Researcher: Which surface does the binder cover, and what are the starting sequences?

Modeller: The binder, a nanobody, covers an exposed strand edge and the neighbouring helices and loops of an SGNH hydrolase-type esterase domain-containing protein from Fibrella. Every structure and binding effect here is a computational prediction, not a measurement.

Target: MKNFLIAVAFLLGTATASLAQKADFEPEIAAFEAQPAPAANSIVFVGSSSIRVWNGLTEAFPGKTVVQRGFGGSEMNDAIKYIGRIIAHDRPKQILLYEGDNDIGQSNASARDVYARFTTFFALARKMAPSATITFISIKPSVARKQFLATQAEANRLIKTYLSGQKNASYIDVYTPMLDAGGQPRAELFQADGLHMNAQGYDLWKQIIGPALK

Starting nanobody: QVQLVESGGGLVQPGGSLRLSCAASGSISNSIRMGWYRQAPGKQRELVAHILIDNYAYYADSVKGRFTISRDNAKNTVYLQMNSLKPEDTAVYYCNEQPPSVVIFDGGGREPVPSWGQGTQVTVSS

Here is the predicted structure of the unmutated complex.
């Protein structure tokens, strides 16, 4: 009878591993707040890693005051949590959101889950910045997440339809031009991980996004 | 939405060439996807070629290696160079602009739709 003590250690290990997976974005948000406040009427990019790791974003649009507020691994609910603090610090005339990619790809959210979360984000951002243009950058297709193409497209469609009924709102389609003729992600736009864009991918985004900036 | 007008169709012998032009009434420099479609009598309209804002082009299998799509943003024109023409290429060819990648909304619930030209006839016969 020497096997009684092994079962207890196994159960504790599984519980702690599950709880450790949630990201804490407070340090990144506090770092944004520690930066000098930009000039009023800034153009603020809020989002996940595609915004966070966009090298040269603040210089990409000459004559525009662009502010980079990406925090990696974030989901739509994280943007909801922090948008009020971002607006208070940055005082934007335009808010561009890139979220929903991790909701689907990391947390297996449905298109309707992403849509519902976006409408919550929009209502809060509109309340906090009544005069700002609120712009959604569509969820991109990617090689690493090609199993989610249909869910991403449906989330994008629902959000676009919602925005069509909103004043002072806009939508940017990056999804469609990132597909090849066979409806698969254009692999040449991505780094080796098939998820994060390379310089060619960001050049395409710059061409598409530029005309949408106030 | 821009207006699109196709030209350059006509009668040509098998193995011949034609160059179609699609003139836009305004700027196409921000047009995310421009394309050519065709419709033969009794058939559905089918994709021939698309060209994206970054000049990435793709083609239907039936025309690969024979047709080339290009765009000239300074002239607001999209081209389809058609070489090695076959009787199966006989159709009305339509230029199209997909809805713009950037849409600004006014609250009315309207979404942009693709723009289409009226078409140009291509006939390949001996």
């Amino acid at each position: 009878m020497k096997n009684f003590l092994i079962a207890v250690a196994f159960l504790l290990g599984t519980a702690t591993a599950s709880l450790a997976q949630k990201a804490d974005f407070e340090p990144e948000i506090a770092a944004f707040e520690a930066q000098p406040a930009p000039a009023a009427n800034s153009i603020v990019f809020v989002g996940s890693s595609s915004i966070r790791v966009w090298n040269g974003l603040t210089e990409a649009f000459p004559g525009k005051t662009v502010v980079q507020r990406g925090f990696g691994g974030s989901e739509m609910n994280d943007a909801i949590k922090y948008i009020g603090r971002i607006i208070a610090h940055d005082r934007p005339k335009q808010i561009l959101l890139y979220e929903g990619d991790n909701d689907i790809g990391q947390s297996n959210a449905s298109a309707r889950d992403v849509y519902a979360r976006f409408t919550t984000f929009f209502a809060l951002a509109r309340k906090m910045a009544p005069s700002a243009t609120i712009t959604f950058i569509s969820i991109k297709p990617s090689v690493a997440r090609k199993q989610f193409l249909a869910t991403q497209a449906e989330a994008n469609r629902l959000i676009k339809t919602y925005l069509s009924g909103q004043k002072n709102a806009s939508y940017i389609d990056v999804y469609t031009p990132m597909l090849d003729a066979g409806g698969q992600p254009r692999a040449e736009l991505f780094q080796a991980d098939g998820l994060h864009m390379n310089a060619q991918g960001y050049d395409l985004w710059k061409q598409i996004i530029g005309p949408a900036l106030k | 939405q821009v207006q699109l007008v196709e030209s350059g169709g006509g009668l040509v012998q098998p193995g011949g060439s034609l160059r179609l032009s699609c003139a836009a009434s305004g700027s196409i420099s921000n047009s995310i996807r421009m394309g050519w479609y065709r419709q033969a009598p009794g058939k559905q309209r089918e994709l021939v070629a698309h060209i994206l804002i970054d000049n990435y082009a793709y083609y239907a299998d039936s025309v690969k290696g024979r047709f080339t799509i290009s765009r000239d943003n300074a002239k607001n024109t999209v081209y389809l160079q058609m070489n090695s023409l076959k009787p199966e290429d006989t159709a009305v060819y339509y230029c199209n602009e997909q809805p713009p990648s950037v849409v600004i909304f006014d609250g009315g619930g309207r979404e942009p739709v693709p723009s289409w030209g009226q078409g140009t006839q291509v006939t390949v016969s001996s």

Numbering is sequential, not by an antibody scheme. The binder's CDR3 runs along the target's strand around Tyr171, CDR2 faces the target's Pro177 and Arg186, and CDR1 reaches its Ile208 and Pro211. Each trial mutates the best design so far.

Researcher: Tell me if D54L and Y56F in CDR2, with G107A in CDR3, compromise predicted binding.

Modeller: Yes, severely, and they are dropped. Originally Asp54 forms a salt bridge with target Arg186, Tyr56 rests against that arginine, and Gly107 makes a backbone hydrogen bond with target Gln166. The variant cannot be placed reliably on the target. Leucine cannot supply the salt bridge, but no single mutation can be blamed.

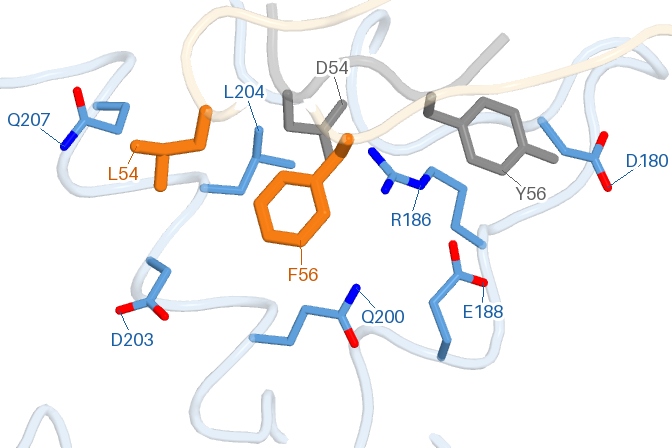
Y56F and D54L near target Arg186 and Leu204, with old side chains gray, new ones orange and target residues blue. Here and below, any dashes link polar atoms that lie close in one sampled model; some don't hold up in repeat predictions, and the text doesn't count them.

Researcher: Is the CDR3 variant F105L predicted to bind more tightly than the starting design?

Modeller: No, modelled binding is weaker, so Phe105 stays. Leucine keeps the backbone hydrogen bond to target Ala169 but loses the ring's packing against Leu163, Ser164, Ser170 and Tyr171. It is probably too small to span that patch.

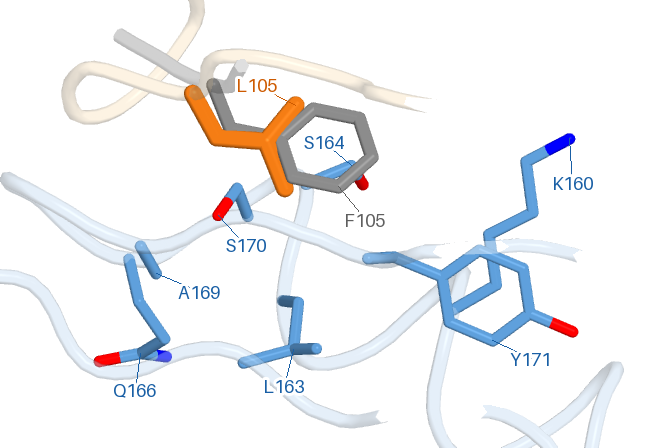
F105L beside target Leu163, Ser164 and Tyr171.

Researcher: Judge I32G, in CDR1: does predicted binding drop?

Modeller: No, it climbs, and the mutation is kept. Ile32 lies against target Pro177 and Ile208, while glycine makes no lasting contact. However, binder Ile53 now meets Ile208, and Val102 and Phe105 reach target Ile172 and Lys160. Removing the side chain may let the other loops settle closer.

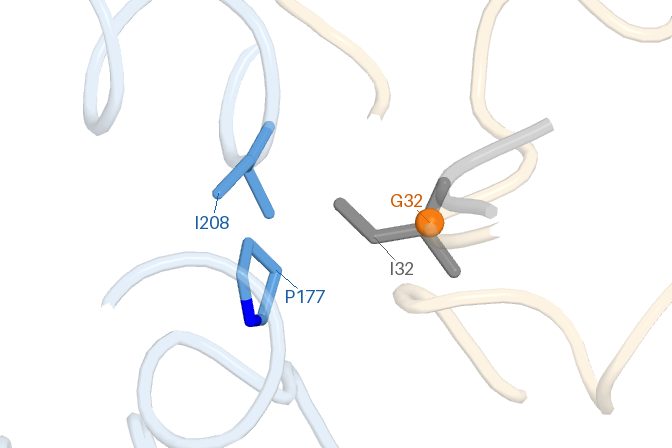
I32G near target Pro177 and Ile208.

Researcher: Does G107L, in CDR3, sacrifice predicted binding strength?

Modeller: Yes, a great deal, so Gly107 stays. Leucine touches target Lys167, but the backbone hydrogen bond to Gln166 disappears, as does the one from binder Gly109 to target Ser164. This stretch probably needs a backbone shape that glycine adopts most easily.

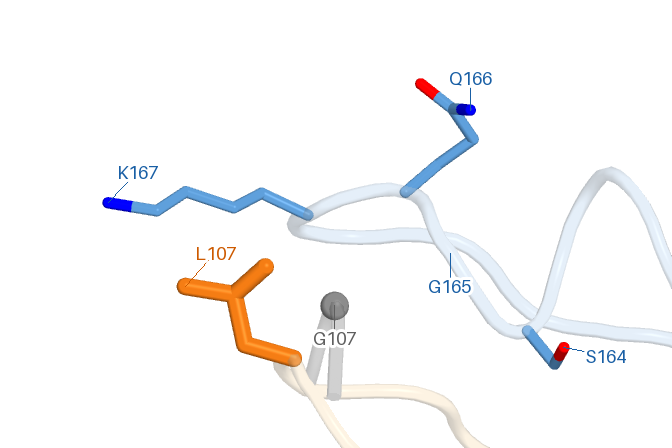
G107L beside target Gln166 and Lys167.

Researcher: In which direction does F105Y push predicted binding?

Modeller: Upward, and it carries forward. The ring still covers target Lys160, Leu163, Ser164 and Ala169, though no longer Tyr171. The backbone bond to Ala169 is joined by one to Asn168, and binder Glu111 gains a salt bridge with Lys160. The new hydroxyl has no evident partner, so the benefit may come from how the loop sits.

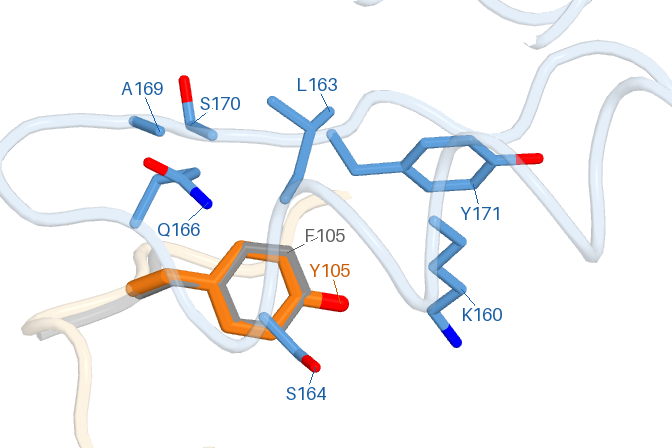
F105Y among target Lys160, Leu163, Ser164 and Ala169.

Researcher: Tell me if L52I, Y56I and Y58F, all in CDR2, compromise predicted binding.

Modeller: Yes, heavily, and none is kept. Ile52 still meets target Pro177, and Phe58 still meets Ala181. But position 56 leaves target Asp180 and Arg186 for Leu204 and Gln207, and binder Asp54 loses its salt bridge. Disruption around Arg186 is a plausible cause, though the mutations cannot be separated.

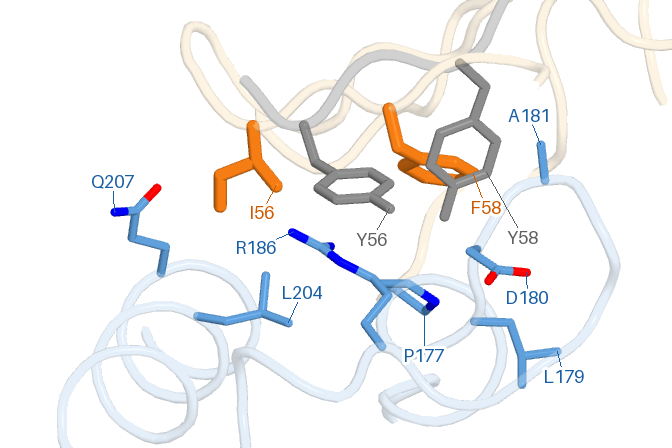
Y58F and Y56I near target Ala181, Arg186 and Leu204.

Researcher: With S101D, V102A and Y105N in CDR3, is binding expected to beat the best design so far?

Modeller: No, it is predicted to be far weaker, and all are discarded. Asp101 pairs with target Lys160 but sits near the like-charged Asp173. Ala102 gives up valine's packing on target Ile172 and Ala212. Asn105 adds hydrogen bonds but loses the ring's contact with Leu163, while binder Gly107 and Gly109 lose their backbone bonds. The new polar contacts apparently cannot repay these losses.

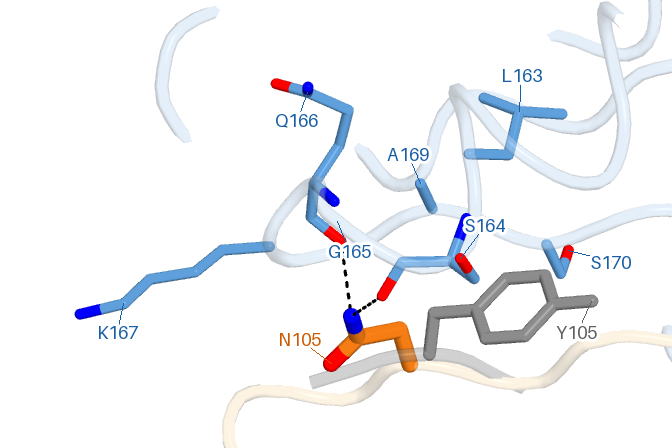
Y105N near target Ser164, Gln166 and Ala169.

Researcher: Judge I104V, also in CDR3: does predicted binding drop?

Modeller: No, it holds about steady, and Ile104 stays. Either side chain only grazes target Ala169 and Ser170, so trimming a carbon probably matters little.

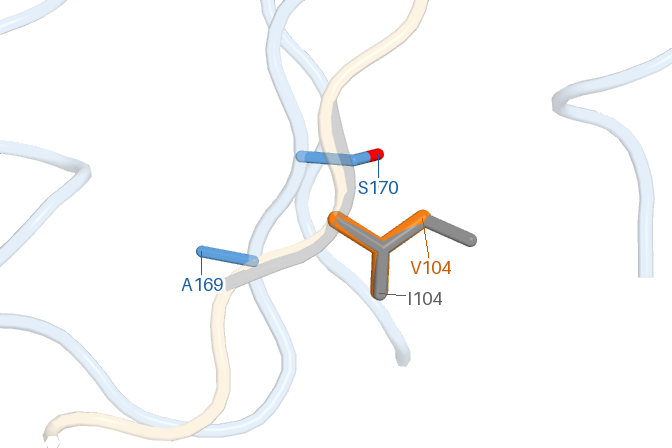
I104V beside target Ala169 and Ser170.

Researcher: Do L52K in CDR2, plus S101F and Y105T in CDR3, sacrifice predicted strength?

Modeller: Yes, substantially, so all are dropped. Lys52 hydrogen-bonds to the backbone of target Leu179 but brings positive charge near Arg186. Phe101 adds packing on target Pro177 and Ile208. Thr105 gains hydrogen bonds yet loses the backbone bond to Asn168. Repulsion and the missing ring are both plausible costs.

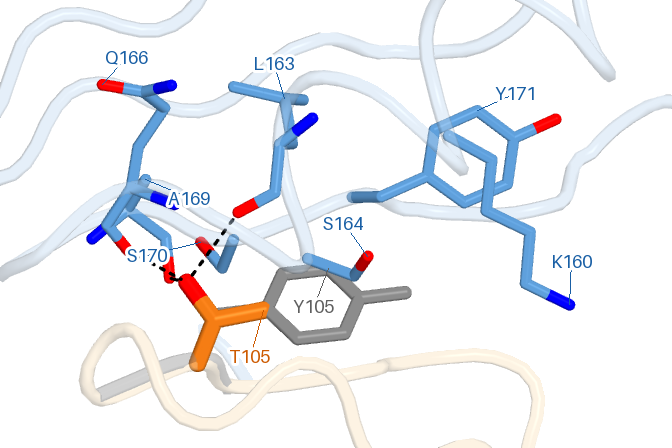
Y105T near target Leu163, Gln166 and Ala169.

Researcher: In which direction do L52Q and A57I in CDR2, with S101P in CDR3, push predicted binding?

Modeller: Upward, and all are carried forward. Gln52 keeps leucine's contact with target Pro177 and adds a hydrogen bond to its backbone. Pro101 retains serine's backbone bond to target Asp173 while nestling against Asp173 and Ile208, and it may stiffen the loop. Position 57 has no stable contact before or after. The gain belongs to the combination.

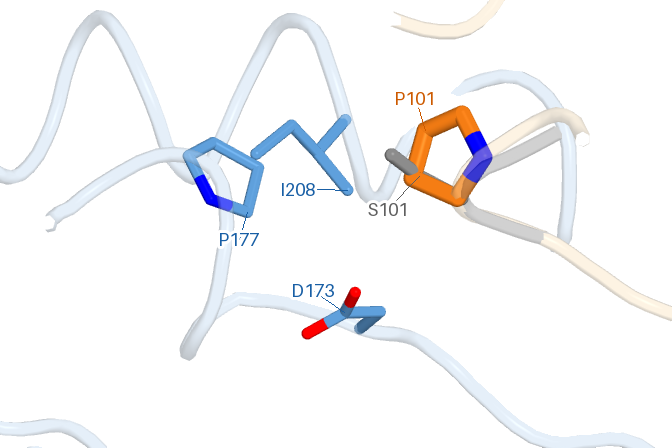
S101P beside target Asp173, Pro177 and Ile208.

Researcher: Tell me if Q52F, in CDR2, compromises predicted binding.

Modeller: Yes, sharply, so Gln52 stays. Phenylalanine still touches target Pro177 but cannot hydrogen-bond to its backbone. Leucine lacks that bond too, so the ring's bulk may add to the cost.

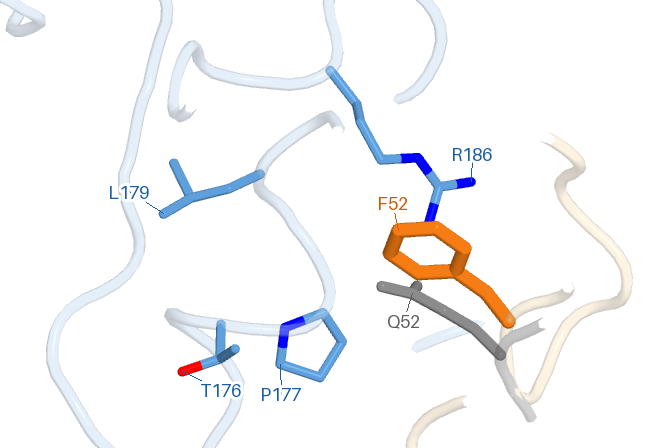
Q52F near target Pro177 and Arg186.

Researcher: Is the CDR3 variant P101D predicted to bind more tightly than the best design so far?

Modeller: No, modelled binding is weaker, and Pro101 remains. The backbone bond to target Asp173 and the contact with Ile208 survive, but aspartate sets a negative charge beside Asp173, which probably repels it. Binder Asn30 also leaves target Pro211.

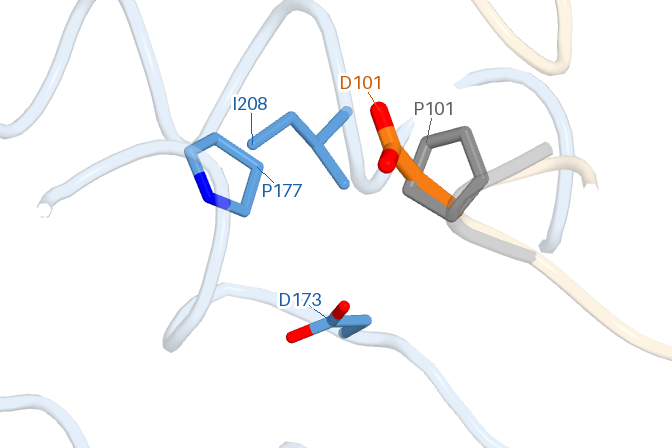
P101D beside target Asp173 and Ile208.

Researcher: Judge Y105D, in CDR3: does predicted binding drop?

Modeller: Yes, steeply, so Tyr105 stays. Aspartate only brushes the target, losing the packing on Leu163 and Ser164 and the backbone bonds to Asn168 and Ala169. Binder Val102 and Gly109 lose contacts too, suggesting that the ring anchors much of the loop.

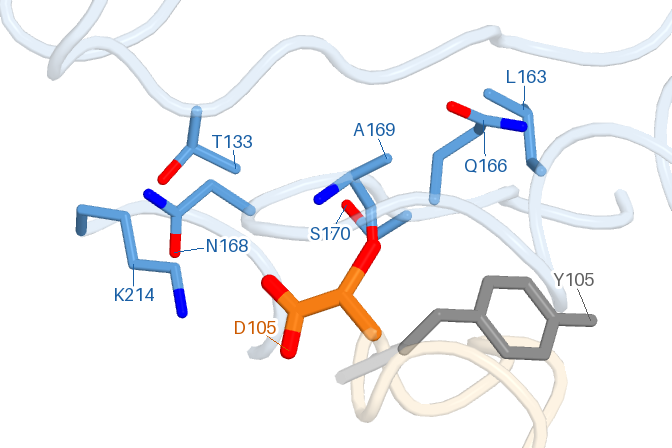
Y105D near target Leu163, Asn168 and Ala169.

Researcher: Does D54R, in CDR2, sacrifice predicted binding strength?

Modeller: Yes, by a wide margin, and it is rejected. Arginine trades target Arg186 and Leu204 for a salt bridge with Asp203 and contact with Gln207. Binder Asn30 and Gln52 also lose packing. One salt bridge apparently cannot stand in for another, perhaps because the loops shift.

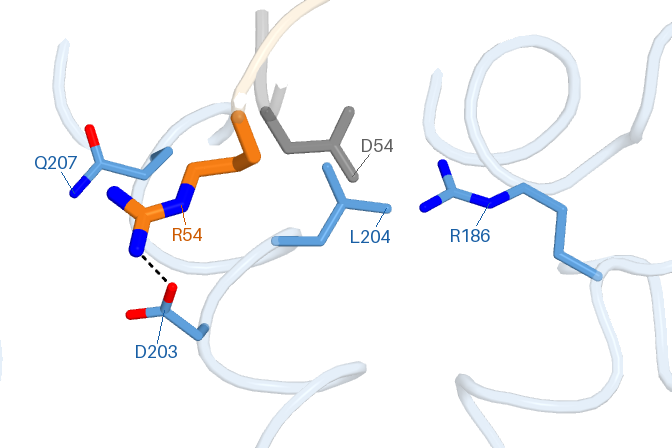
D54R among target Arg186, Asp203, Leu204 and Gln207.

Researcher: In which direction do the reversions Q52L, P101S and Y105F push predicted binding?

Modeller: Downward, so they are not kept. Leu52 touches target Arg186 but lacks the hydrogen bond to Pro177, and Ser101 loses proline's packing. Phe105 covers more target residues, yet the backbone bond to Asn168 and binder Glu111's salt bridge disappear. This fits the earlier gains without apportioning them.

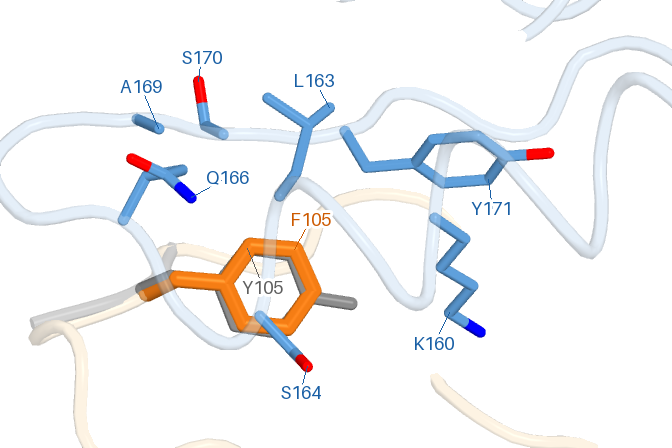
Y105F beside target Lys160, Leu163 and Tyr171.

Researcher: Tell me if D54Q, in CDR2, compromises predicted binding.

Modeller: Yes, it does, and Asp54 stays. Glutamine keeps the contact with target Leu204 but, being neutral, forms no salt bridge with Arg186. That suggests the negative charge itself matters here.

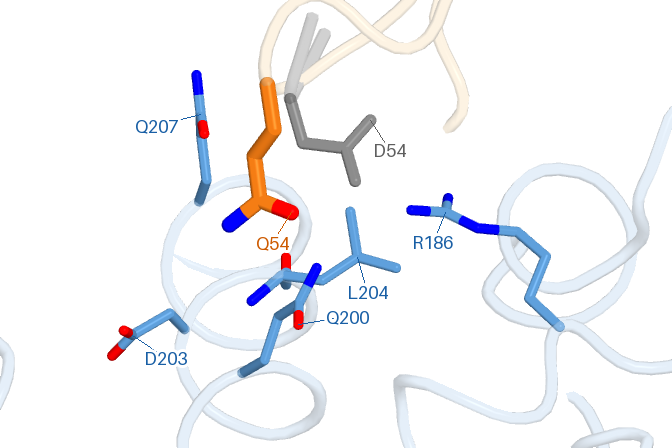
D54Q near target Arg186 and Leu204.

Researcher: Is the CDR2 variant Y56D predicted to bind more tightly than the best design so far?

Modeller: No, computed binding is weaker, so Tyr56 stays. Aspartate gains a salt bridge with target Arg186, but loses tyrosine's contact with Asp180 and lies near the negative Glu188. Binder Gln52 also loses its hydrogen bond to target Pro177. These costs seem to outweigh the new charge pair.

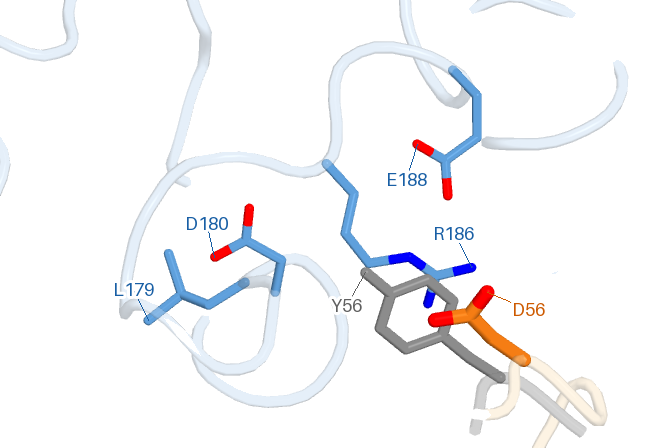
Y56D among target Asp180, Arg186 and Glu188.

Researcher: Which design is best overall?

Modeller: The one carrying I32G, L52Q, A57I, S101P and F105Y. It is predicted to bind far better than the starting design, with a confidently modelled interface.

Final nanobody: QVQLVESGGGLVQPGGSLRLSCAASGSISNSGRMGWYRQAPGKQRELVAHIQIDNYIYYADSVKGRFTISRDNAKNTVYLQMNSLKPEDTAVYYCNEQPPPVVIYDGGGREPVPSWGQGTQVTVSS

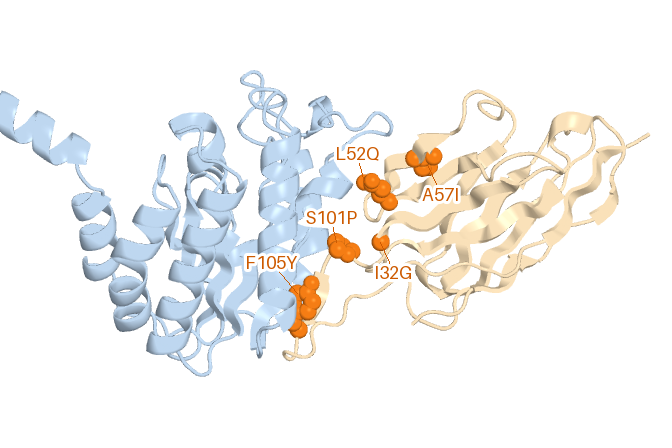
The final complex, with the target pale blue, the binder pale orange and side chains that differ from the start as orange spheres.

Researcher: What does this target want from a binder?

Modeller: The predictions favor a CDR3 that pairs its backbone with the target, through Pro101, Val103, Tyr105, Gly107 and Gly109. They favor an aromatic ring at 105, with tyrosine ahead of phenylalanine, and glycine at 107. Binder Val102 supplies hydrophobic packing on target Ile172 and Ala212, and Glu111 pairs with target Lys160.

In CDR2, they favor aspartate at 54 and tyrosine at 56, both against target Arg186. Glutamine at 52 and proline at 101 each beat the single replacement tried, though their own gains are never isolated. In CDR1, glycine does better than isoleucine at 32.

They disfavor bulk at binder position 107, phenylalanine at 52, non-aromatic side chains at 105, losing the negative charge at 54, and acidic side chains beside target Asp173 or Glu188. A new salt bridge is no assurance of better predicted binding when it displaces existing contacts.